# Varying a nanobody against an X8 domain protein

The target was an X8 domain-containing protein from the Asteraceae, the daisy family. Its binding site combined helical surface with neighbouring loops. All structures and binding outcomes described here were predicted by computation, and none came from an experiment.

Target sequence: MESRSLSLCFFSFLIVCSIYVEGKEWCVAQTHVSEERLIQFMNDKCLYIDCRPITWGGSCYEPNTVQNHASYAIDLNFRVNGECDPSFATIAVTDPSFRSCVYP

Starting nanobody (VHH): QWQLVESGGGLVQAGGSLRLSCTASGFTFSKYGYGWYRQTAGNEREWVAFIIYEAITNYADSVKGRFTISRDNAKNTVYLQMNSLKPEDTAVYYCAAMQYGELIPEHWGQGTPVTVSS

The predicted pose of the binder on its target:
Amino acid sequence: MESRSLSLCFFSFLIVCSIYVEGKEWCVAQTHVSEERLIQFMNDKCLYIDCRPITWGGSCYEPNTVQNHASYAIDLNFRVNGECDPSFATIAVTDPSFRSCVYP
Amino acid sequence: QWQLVESGGGLVQAGGSLRLSCTASGFTFSKYGYGWYRQTAGNEREWVAFIIYEAITNYADSVKGRFTISRDNAKNTVYLQMNSLKPEDTAVYYCAAMQYGELIPEHWGQGTPVTVSS
Repeated sequence: MESRSLSLCFFSFLIVCSIYVEGKEWCVAQTHVSEERLIQFMNDKCLYIDCRPITWGGSCYEPNTVQNHASYAIDLNFRVNGECDPSFATIAVTDPSFRSCVYP
Repeated sequence: QWQLVESGGGLVQAGGSLRLSCTASGFTFSKYGYGWYRQTAGNEREWVAFIIYEAITNYADSVKGRFTISRDNAKNTVYLQMNSLKPEDTAVYYCAAMQYGELIPEHWGQGTPVTVSS
């Protein structure tokens, strides 16, 4: 886990020196999005990002559900391209990784 | 009535190519992931290649770079293009369909034999 501390002194009404610790964020699938939308996301993005972990024998294949596979692919796309579309995804501040499936 | 029908197997010389087809009927083709498996006498079936959704694929190490799985949703057909064939690729090849949410394949084809001569 990478954390960066930055001390800033603001030029404002009050001089405030603060240390900001930037925690890691992930992007994960929402729980109430249609499977069709999630499949379309994967079909579109997995042409350009490495989705092999969600295939048979991959570390993120189990459980074999559209929700699980899409959530991993959404986070991978977030890490690679910086996108987290709130119409079907959301920011997570707790590591969503589980067992062999490591969210980047 | 559900069916998976393989075709395209046969005898081929080492270094040659074959294209296997697996045509599905009696169920909604797009709701399944598809795999190719192969079996030699006295052994368990071995996974060869897998495709989910439209184009997300993976392969067993022994066939990477030589085999390509693809699907044509309009024809309800899954393909396995096998190039640079070796005698150890000799097996009966099976197509299987796996519904999302299930742990094991729901449908299997009858198998199509492939023999690669040296």

Residues are numbered sequentially along each chain, not by an antibody scheme. In the starting model, the binder's CDR2 lay across target helix residues including I39, M42, N43 and H69, and reached the target loop carrying T55 and W56. CDR3 made backbone hydrogen bonds to target N64. Each step altered the best design so far, called the baseline, and its changes were kept only if the prediction improved.

## CDR3 and the CDR2 turn

The first step, L103N in CDR3, was predicted to improve binding greatly. The leucine had only grazed target E62, and the asparagine made no stable contact with the target, so the contacts did not explain the gain. A polar amide may have suited the position better than a hydrophobic group with little to pack against. This variant became the baseline.

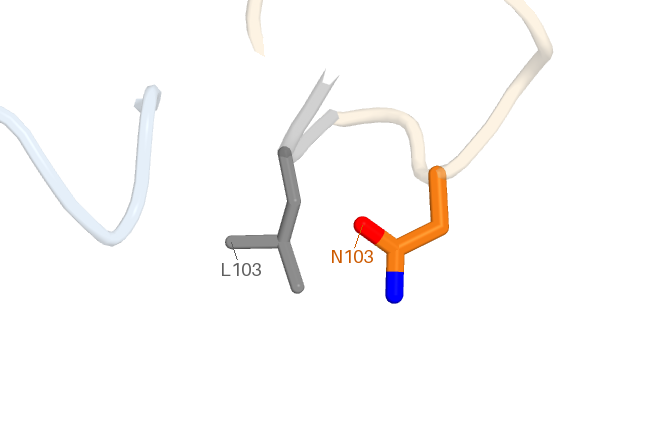
L103N, with the old binder laid onto the new pose, the old side chain gray and the new one orange; target residues are blue in close-ups, but none was near enough to draw here. Here and below, any dashes link polar atoms that lie close in one sampled model; the text counts only contacts that most of the models share.

With A55S in CDR2 and Q99E in CDR3 made together, predicted affinity rose. Binder S55 brushed target N43, whereas the alanine had made no lasting contact, and binder E99 kept the glutamine's backbone hydrogen bond to target N64. Elsewhere, binder I52 lost its packing against target I54 and T55. Neither change could be credited alone, and both were carried forward.

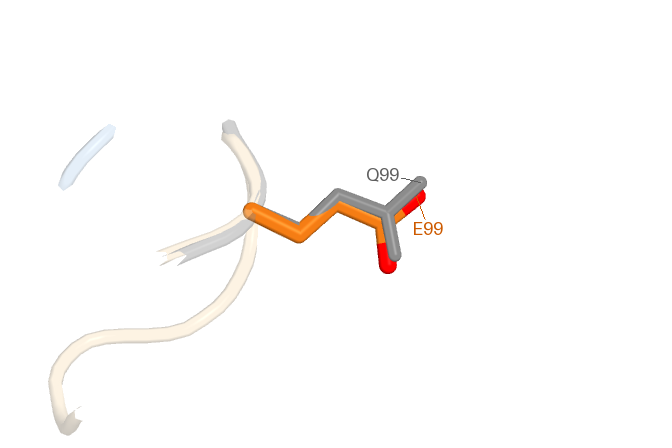
Q99E, with no target residue near enough to draw.

E54G in CDR2 had a strongly negative predicted effect. The glutamate had both packed against target N43 and hydrogen-bonded to it through the backbone, and glycine kept only the bond. The lost packing, perhaps with added flexibility in the turn, was a likely cause.

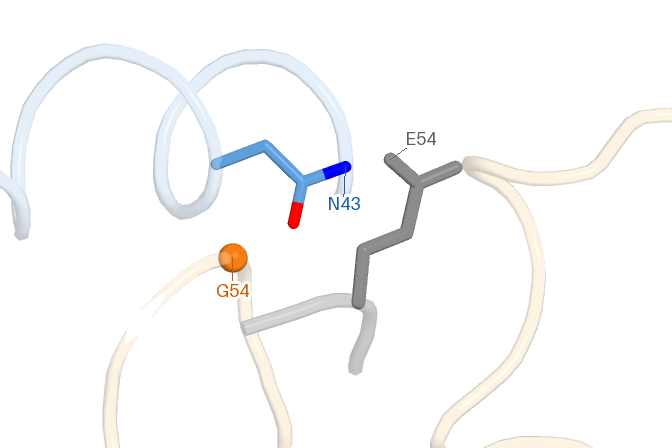
E54G beside target N43.

The G101L variant, altered in CDR3, was expected to be a much weaker binder. The glycine had made a main-chain hydrogen bond with the backbone of target N64, but with leucine the complex could not be modelled reliably. Glycine permits close approach and unusual backbone angles, either of which this bond may have required.

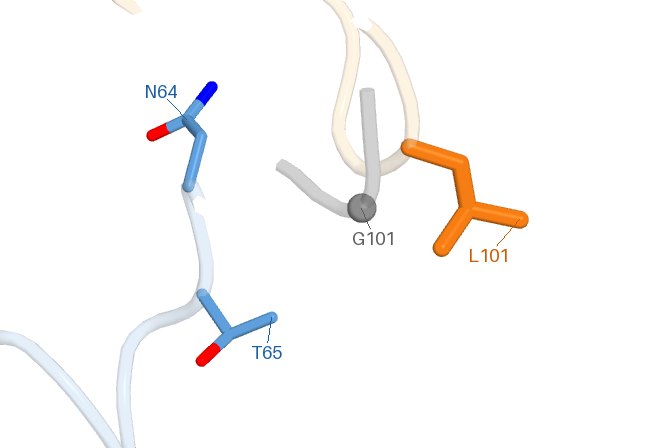
G101L laid onto the earlier design's pose, with target N64 and T65.

M98S, also in CDR3, left predicted affinity about the same. The methionine had rested against target W56, whereas serine only skimmed target Y61 and N64. That packing therefore seemed dispensable, or its loss was offset. The baseline retained M98.

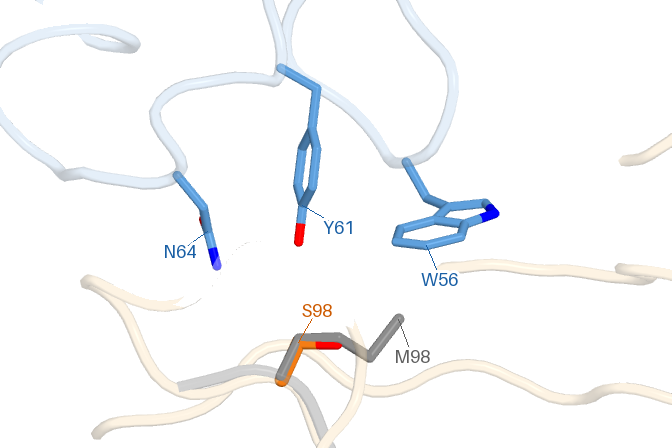
M98S with target W56, Y61 and N64.

Further along CDR3, E102L was predicted to impair binding severely. Both residues made a backbone hydrogen bond to target N64, so the contacts offered no explanation. Possibly the side chain faced solvent, where a carboxylate is better accommodated than a hydrocarbon.

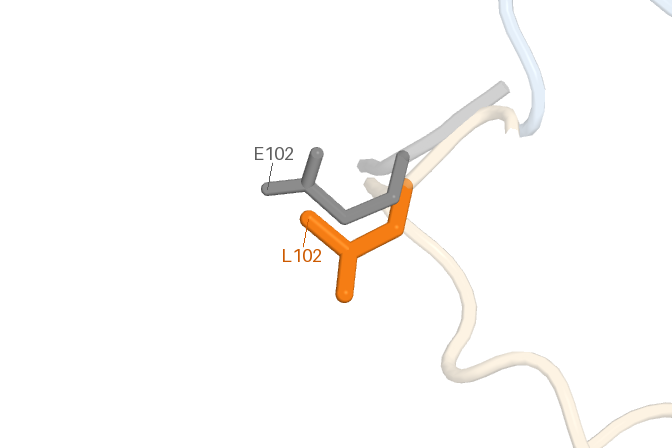
E102L, with no target residue close enough to appear.

## CDR2 against the target's helices and loop

When F50L and S55D were combined in CDR2, predicted affinity fell sharply. The phenylalanine had packed against target T55, W56 and Y61, and the smaller leucine reached only the first two. Binder D55 made a backbone hydrogen bond to target N43, which the serine had merely brushed. The lost ring, the added charge or both could have been responsible.

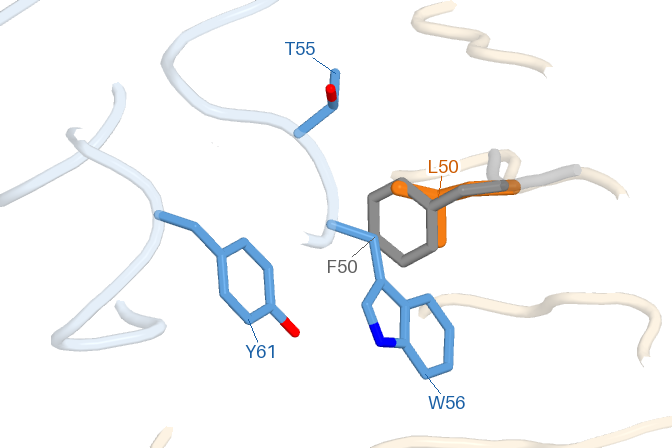
F50L with target T55, W56 and Y61.

The predicted effect of E54L was negative. Leucine preserved both the backbone hydrogen bond and the packing against target N43, and it cost less than glycine had on the same baseline. The comparison suggested that having a side chain here mattered, and that glutamate's polarity or charge added something more.

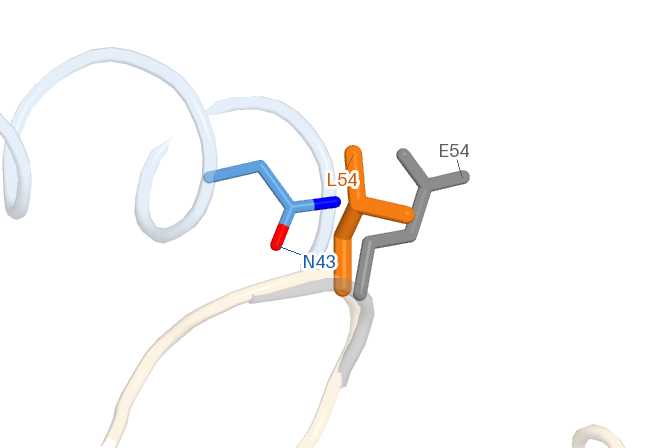
E54L beside target N43.

Y53W was expected to give a far weaker binder. In the baseline, this CDR2 tyrosine lay against target I39, M42 and H69 and hydrogen-bonded to the histidine. Tryptophan kept all of these contacts and also reached target T65 and V66, so no missing contact explained the result. The larger ring may have fitted only at the price of strain or poorer hydrogen-bond geometry.

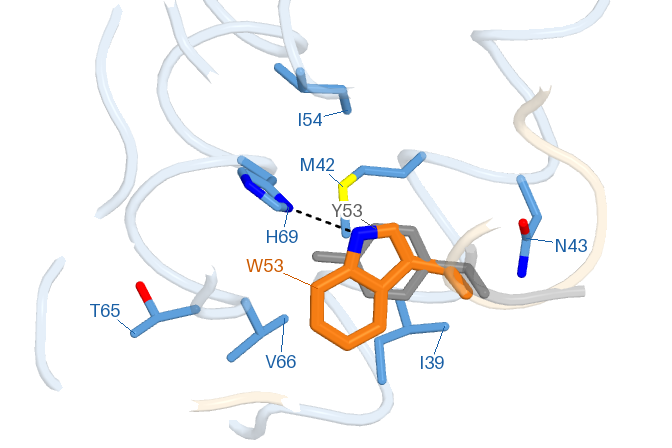
Y53W among target residues including I39, M42, T65, V66 and H69.

With Y53R, predicted affinity dropped steeply. The tyrosine's contacts with target I39, M42 and H69 gave way to a model with no trustworthy binding arrangement. A flexible, charged side chain was probably a poor substitute for a ring on this partly hydrophobic surface.

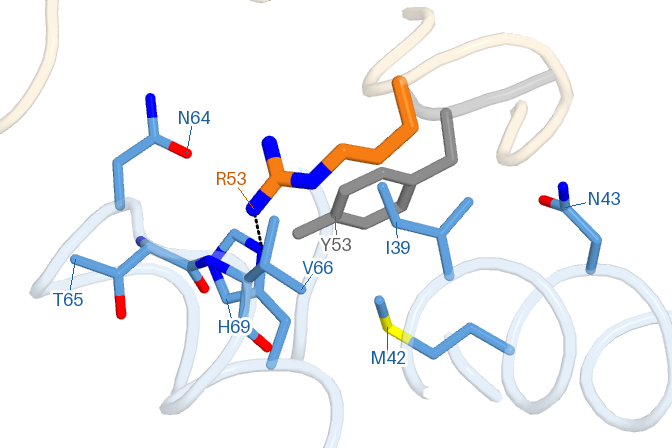
Y53R with target residues including I39, M42, N43 and H69.

Y53F, which removed only the hydroxyl group, was predicted to impair binding greatly. Phenylalanine packed against target I39, M42 and N43 but lost both the contact and the hydrogen bond with target H69. Binder Y100 bonded to that histidine instead and gained packing against target N64 and T65, while binder E54 stopped packing against target N43. The hydroxyl of binder Y53 thus appeared to position its ring, and a bond from CDR3 did not compensate.

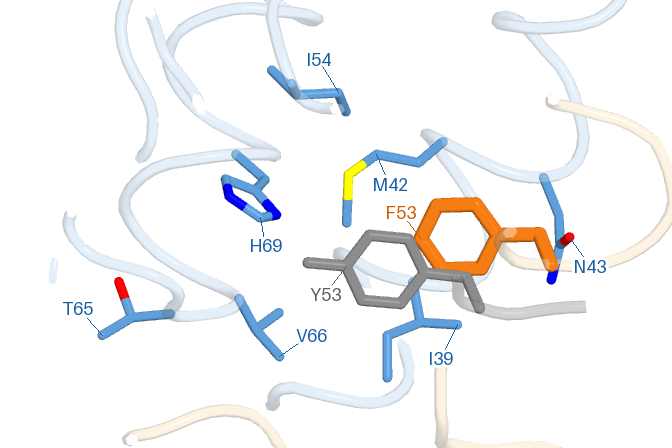
Y53F with target residues including I39, M42, N43 and H69.

## The base of CDR3 and the CDR2 face

M98A in CDR3 was predicted to improve binding. Like serine before it, alanine gave up the packing against target W56 and only lightly touched target Y61 and N64. Here, however, binder I52 regained its packing against target I54 and T55, and binder N103 formed a backbone hydrogen bond to target Y61, although binder F50 lost contact with target T55. A small nonpolar residue may have let the loops settle in a way that neither bulky methionine nor polar serine allowed. The change joined the baseline.

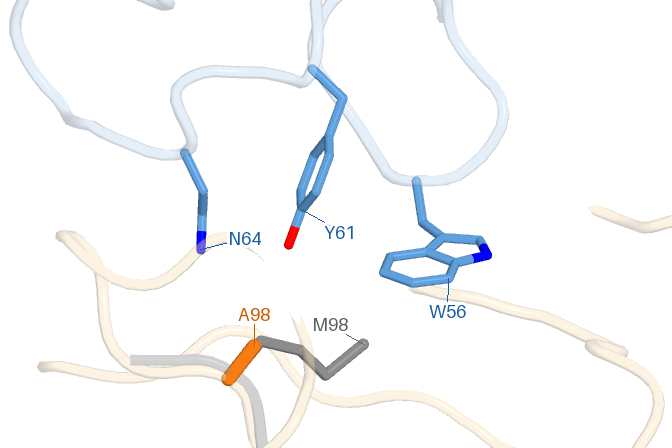
M98A with target W56, Y61 and N64.

On this baseline, the predicted effect of Y53S was strongly negative. The tyrosine had packed against target I39, M42, V66 and H69 and bonded to the histidine, whereas serine offered only a hydrogen bond to target N43. Binder I56 gained contact with target T55, but this apparently could not replace the ring.

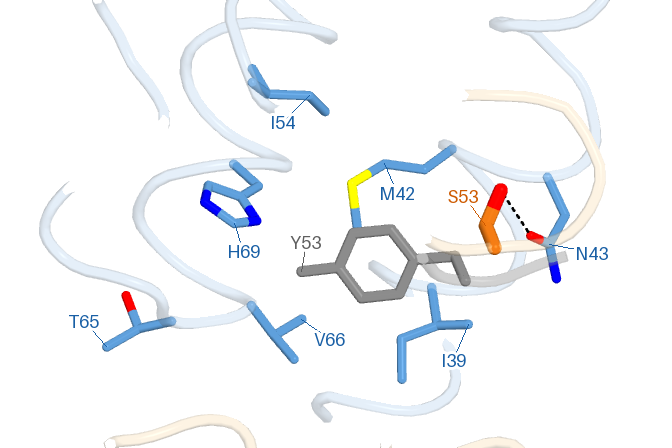
Y53S with target residues including I39, M42, N43, V66 and H69.

E54G was then made in the presence of binder A98, and predicted affinity fell. Glycine again kept the backbone bond to target N43 but lost the packing, while binder F50 regained contact with target T55. The penalty was smaller than before, but its recurrence supported a role for the glutamate side chain.

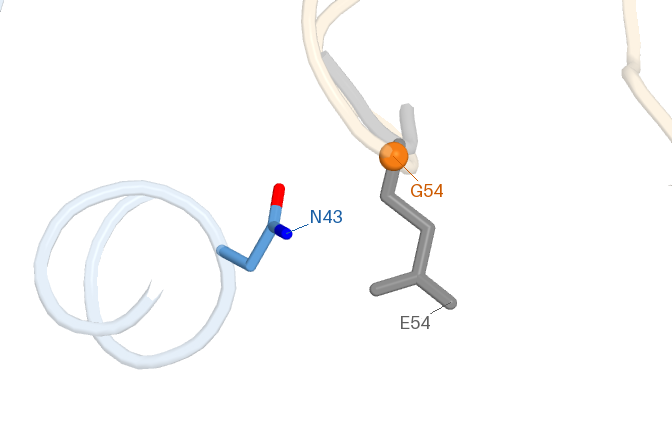
E54G in this step, beside target N43.

The CDR2 change I52Y was expected to produce a much weaker binder. Isoleucine had fitted against target I54 and T55, and with tyrosine the nanobody could not be placed with confidence. The long aromatic side chain may have been too large for the space.

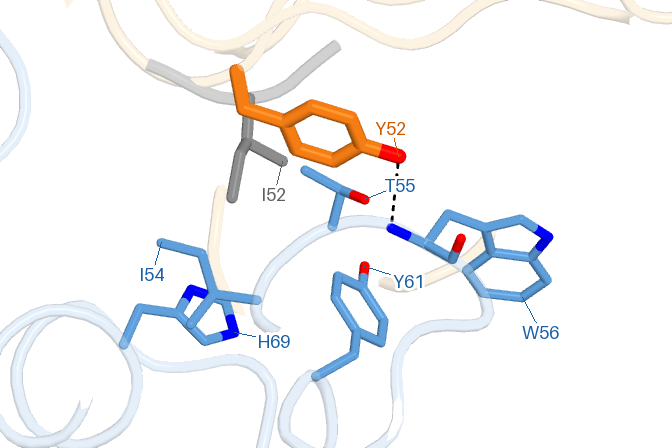
I52Y with target I54, T55, W56, Y61 and H69.

Pairing F50W in CDR2 with Y100S in CDR3 was predicted to impair binding severely. Tryptophan lay against target W56, as phenylalanine had. Serine exchanged the tyrosine's packing against target V66 for glancing contacts with target E35, N64, T65 and V66. That loss was a plausible cause, but crowding at binder position 50 could not be excluded.

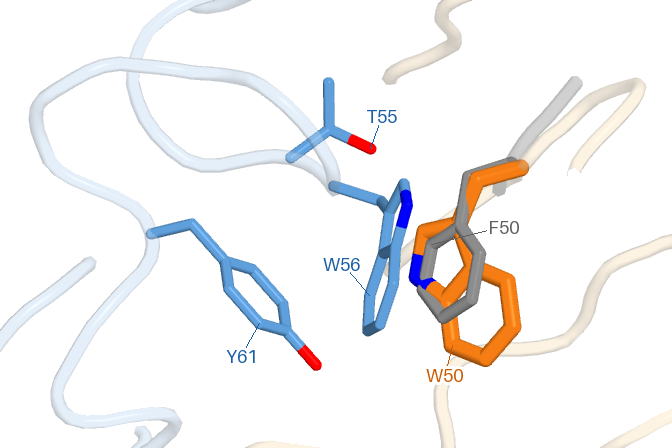
F50W with target T55, W56 and Y61.

With I52T in CDR2 and A98D in CDR3, predicted affinity fell far below the baseline. The isoleucine had packed against target I54 and T55, and the alanine had just reached target Y61 and N64, but the variant yielded no dependable model of the complex. Both changes introduced polar groups, which are costly to bury without partners, and either could have contributed.

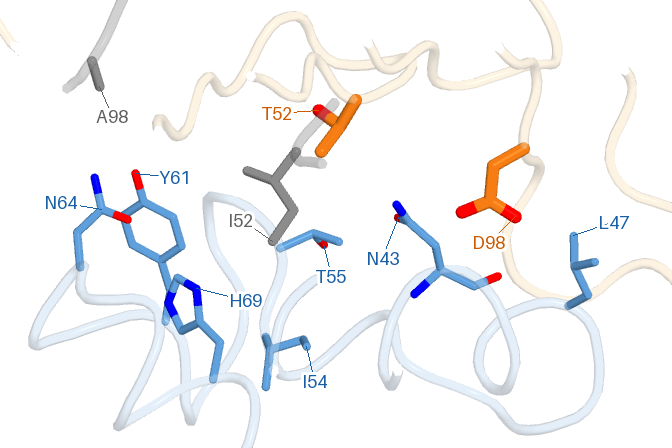
I52T and A98D with target residues including I54, T55, Y61 and N64.

## The whole interface

The best design of the series carried L103N, A55S, Q99E and M98A, and was expected to be a far stronger binder than the start. Its interface was modelled with confidence.

Final sequence: QWQLVESGGGLVQAGGSLRLSCTASGFTFSKYGYGWYRQTAGNEREWVAFIIYESITNYADSVKGRFTISRDNAKNTVYLQMNSLKPEDTAVYYCAAAEYGENIPEHWGQGTPVTVSS

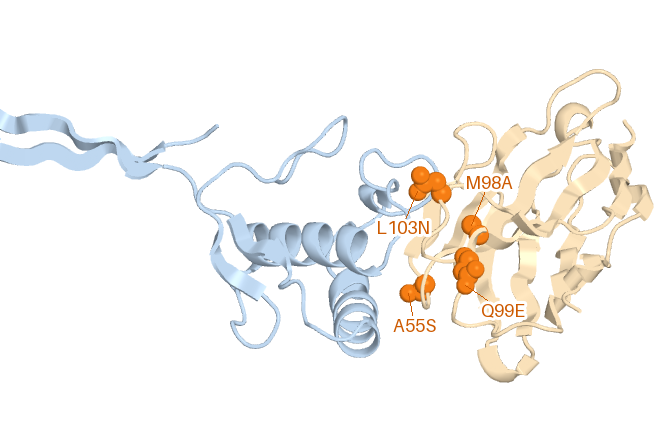
The final complex, with the target pale blue, the binder pale orange and side chains that differ from the start as orange spheres.

In CDR2, the predictions favored tyrosine at position 53, with its ring against target I39, M42 and V66 and a hydrogen bond to target H69. They also favored glutamate at 54 against target N43 and isoleucine at 52 against target I54 and T55. Binder I56 and N58, which were never varied, extended this face, while binder Y37, W47, F50 and P105 surrounded target W56.

In CDR3, binder E99, G101 and E102 held target N64 through backbone hydrogen bonds, and binder Y100 covered target V66. The predictions favored small, nonpolar alanine at 98, glycine at 101 and polar side chains at 102 and 103. In the final model, binder N103 packed against target E62 and hydrogen-bonded to target Y61 and N64.

The predictions argued against leucine at binder positions 101 to 103, glycine or leucine at 54, a bulky ring at 52 and every replacement tried for Y53. Overall, they favored side chains of suitable size and polarity over those that merely touched more of the target.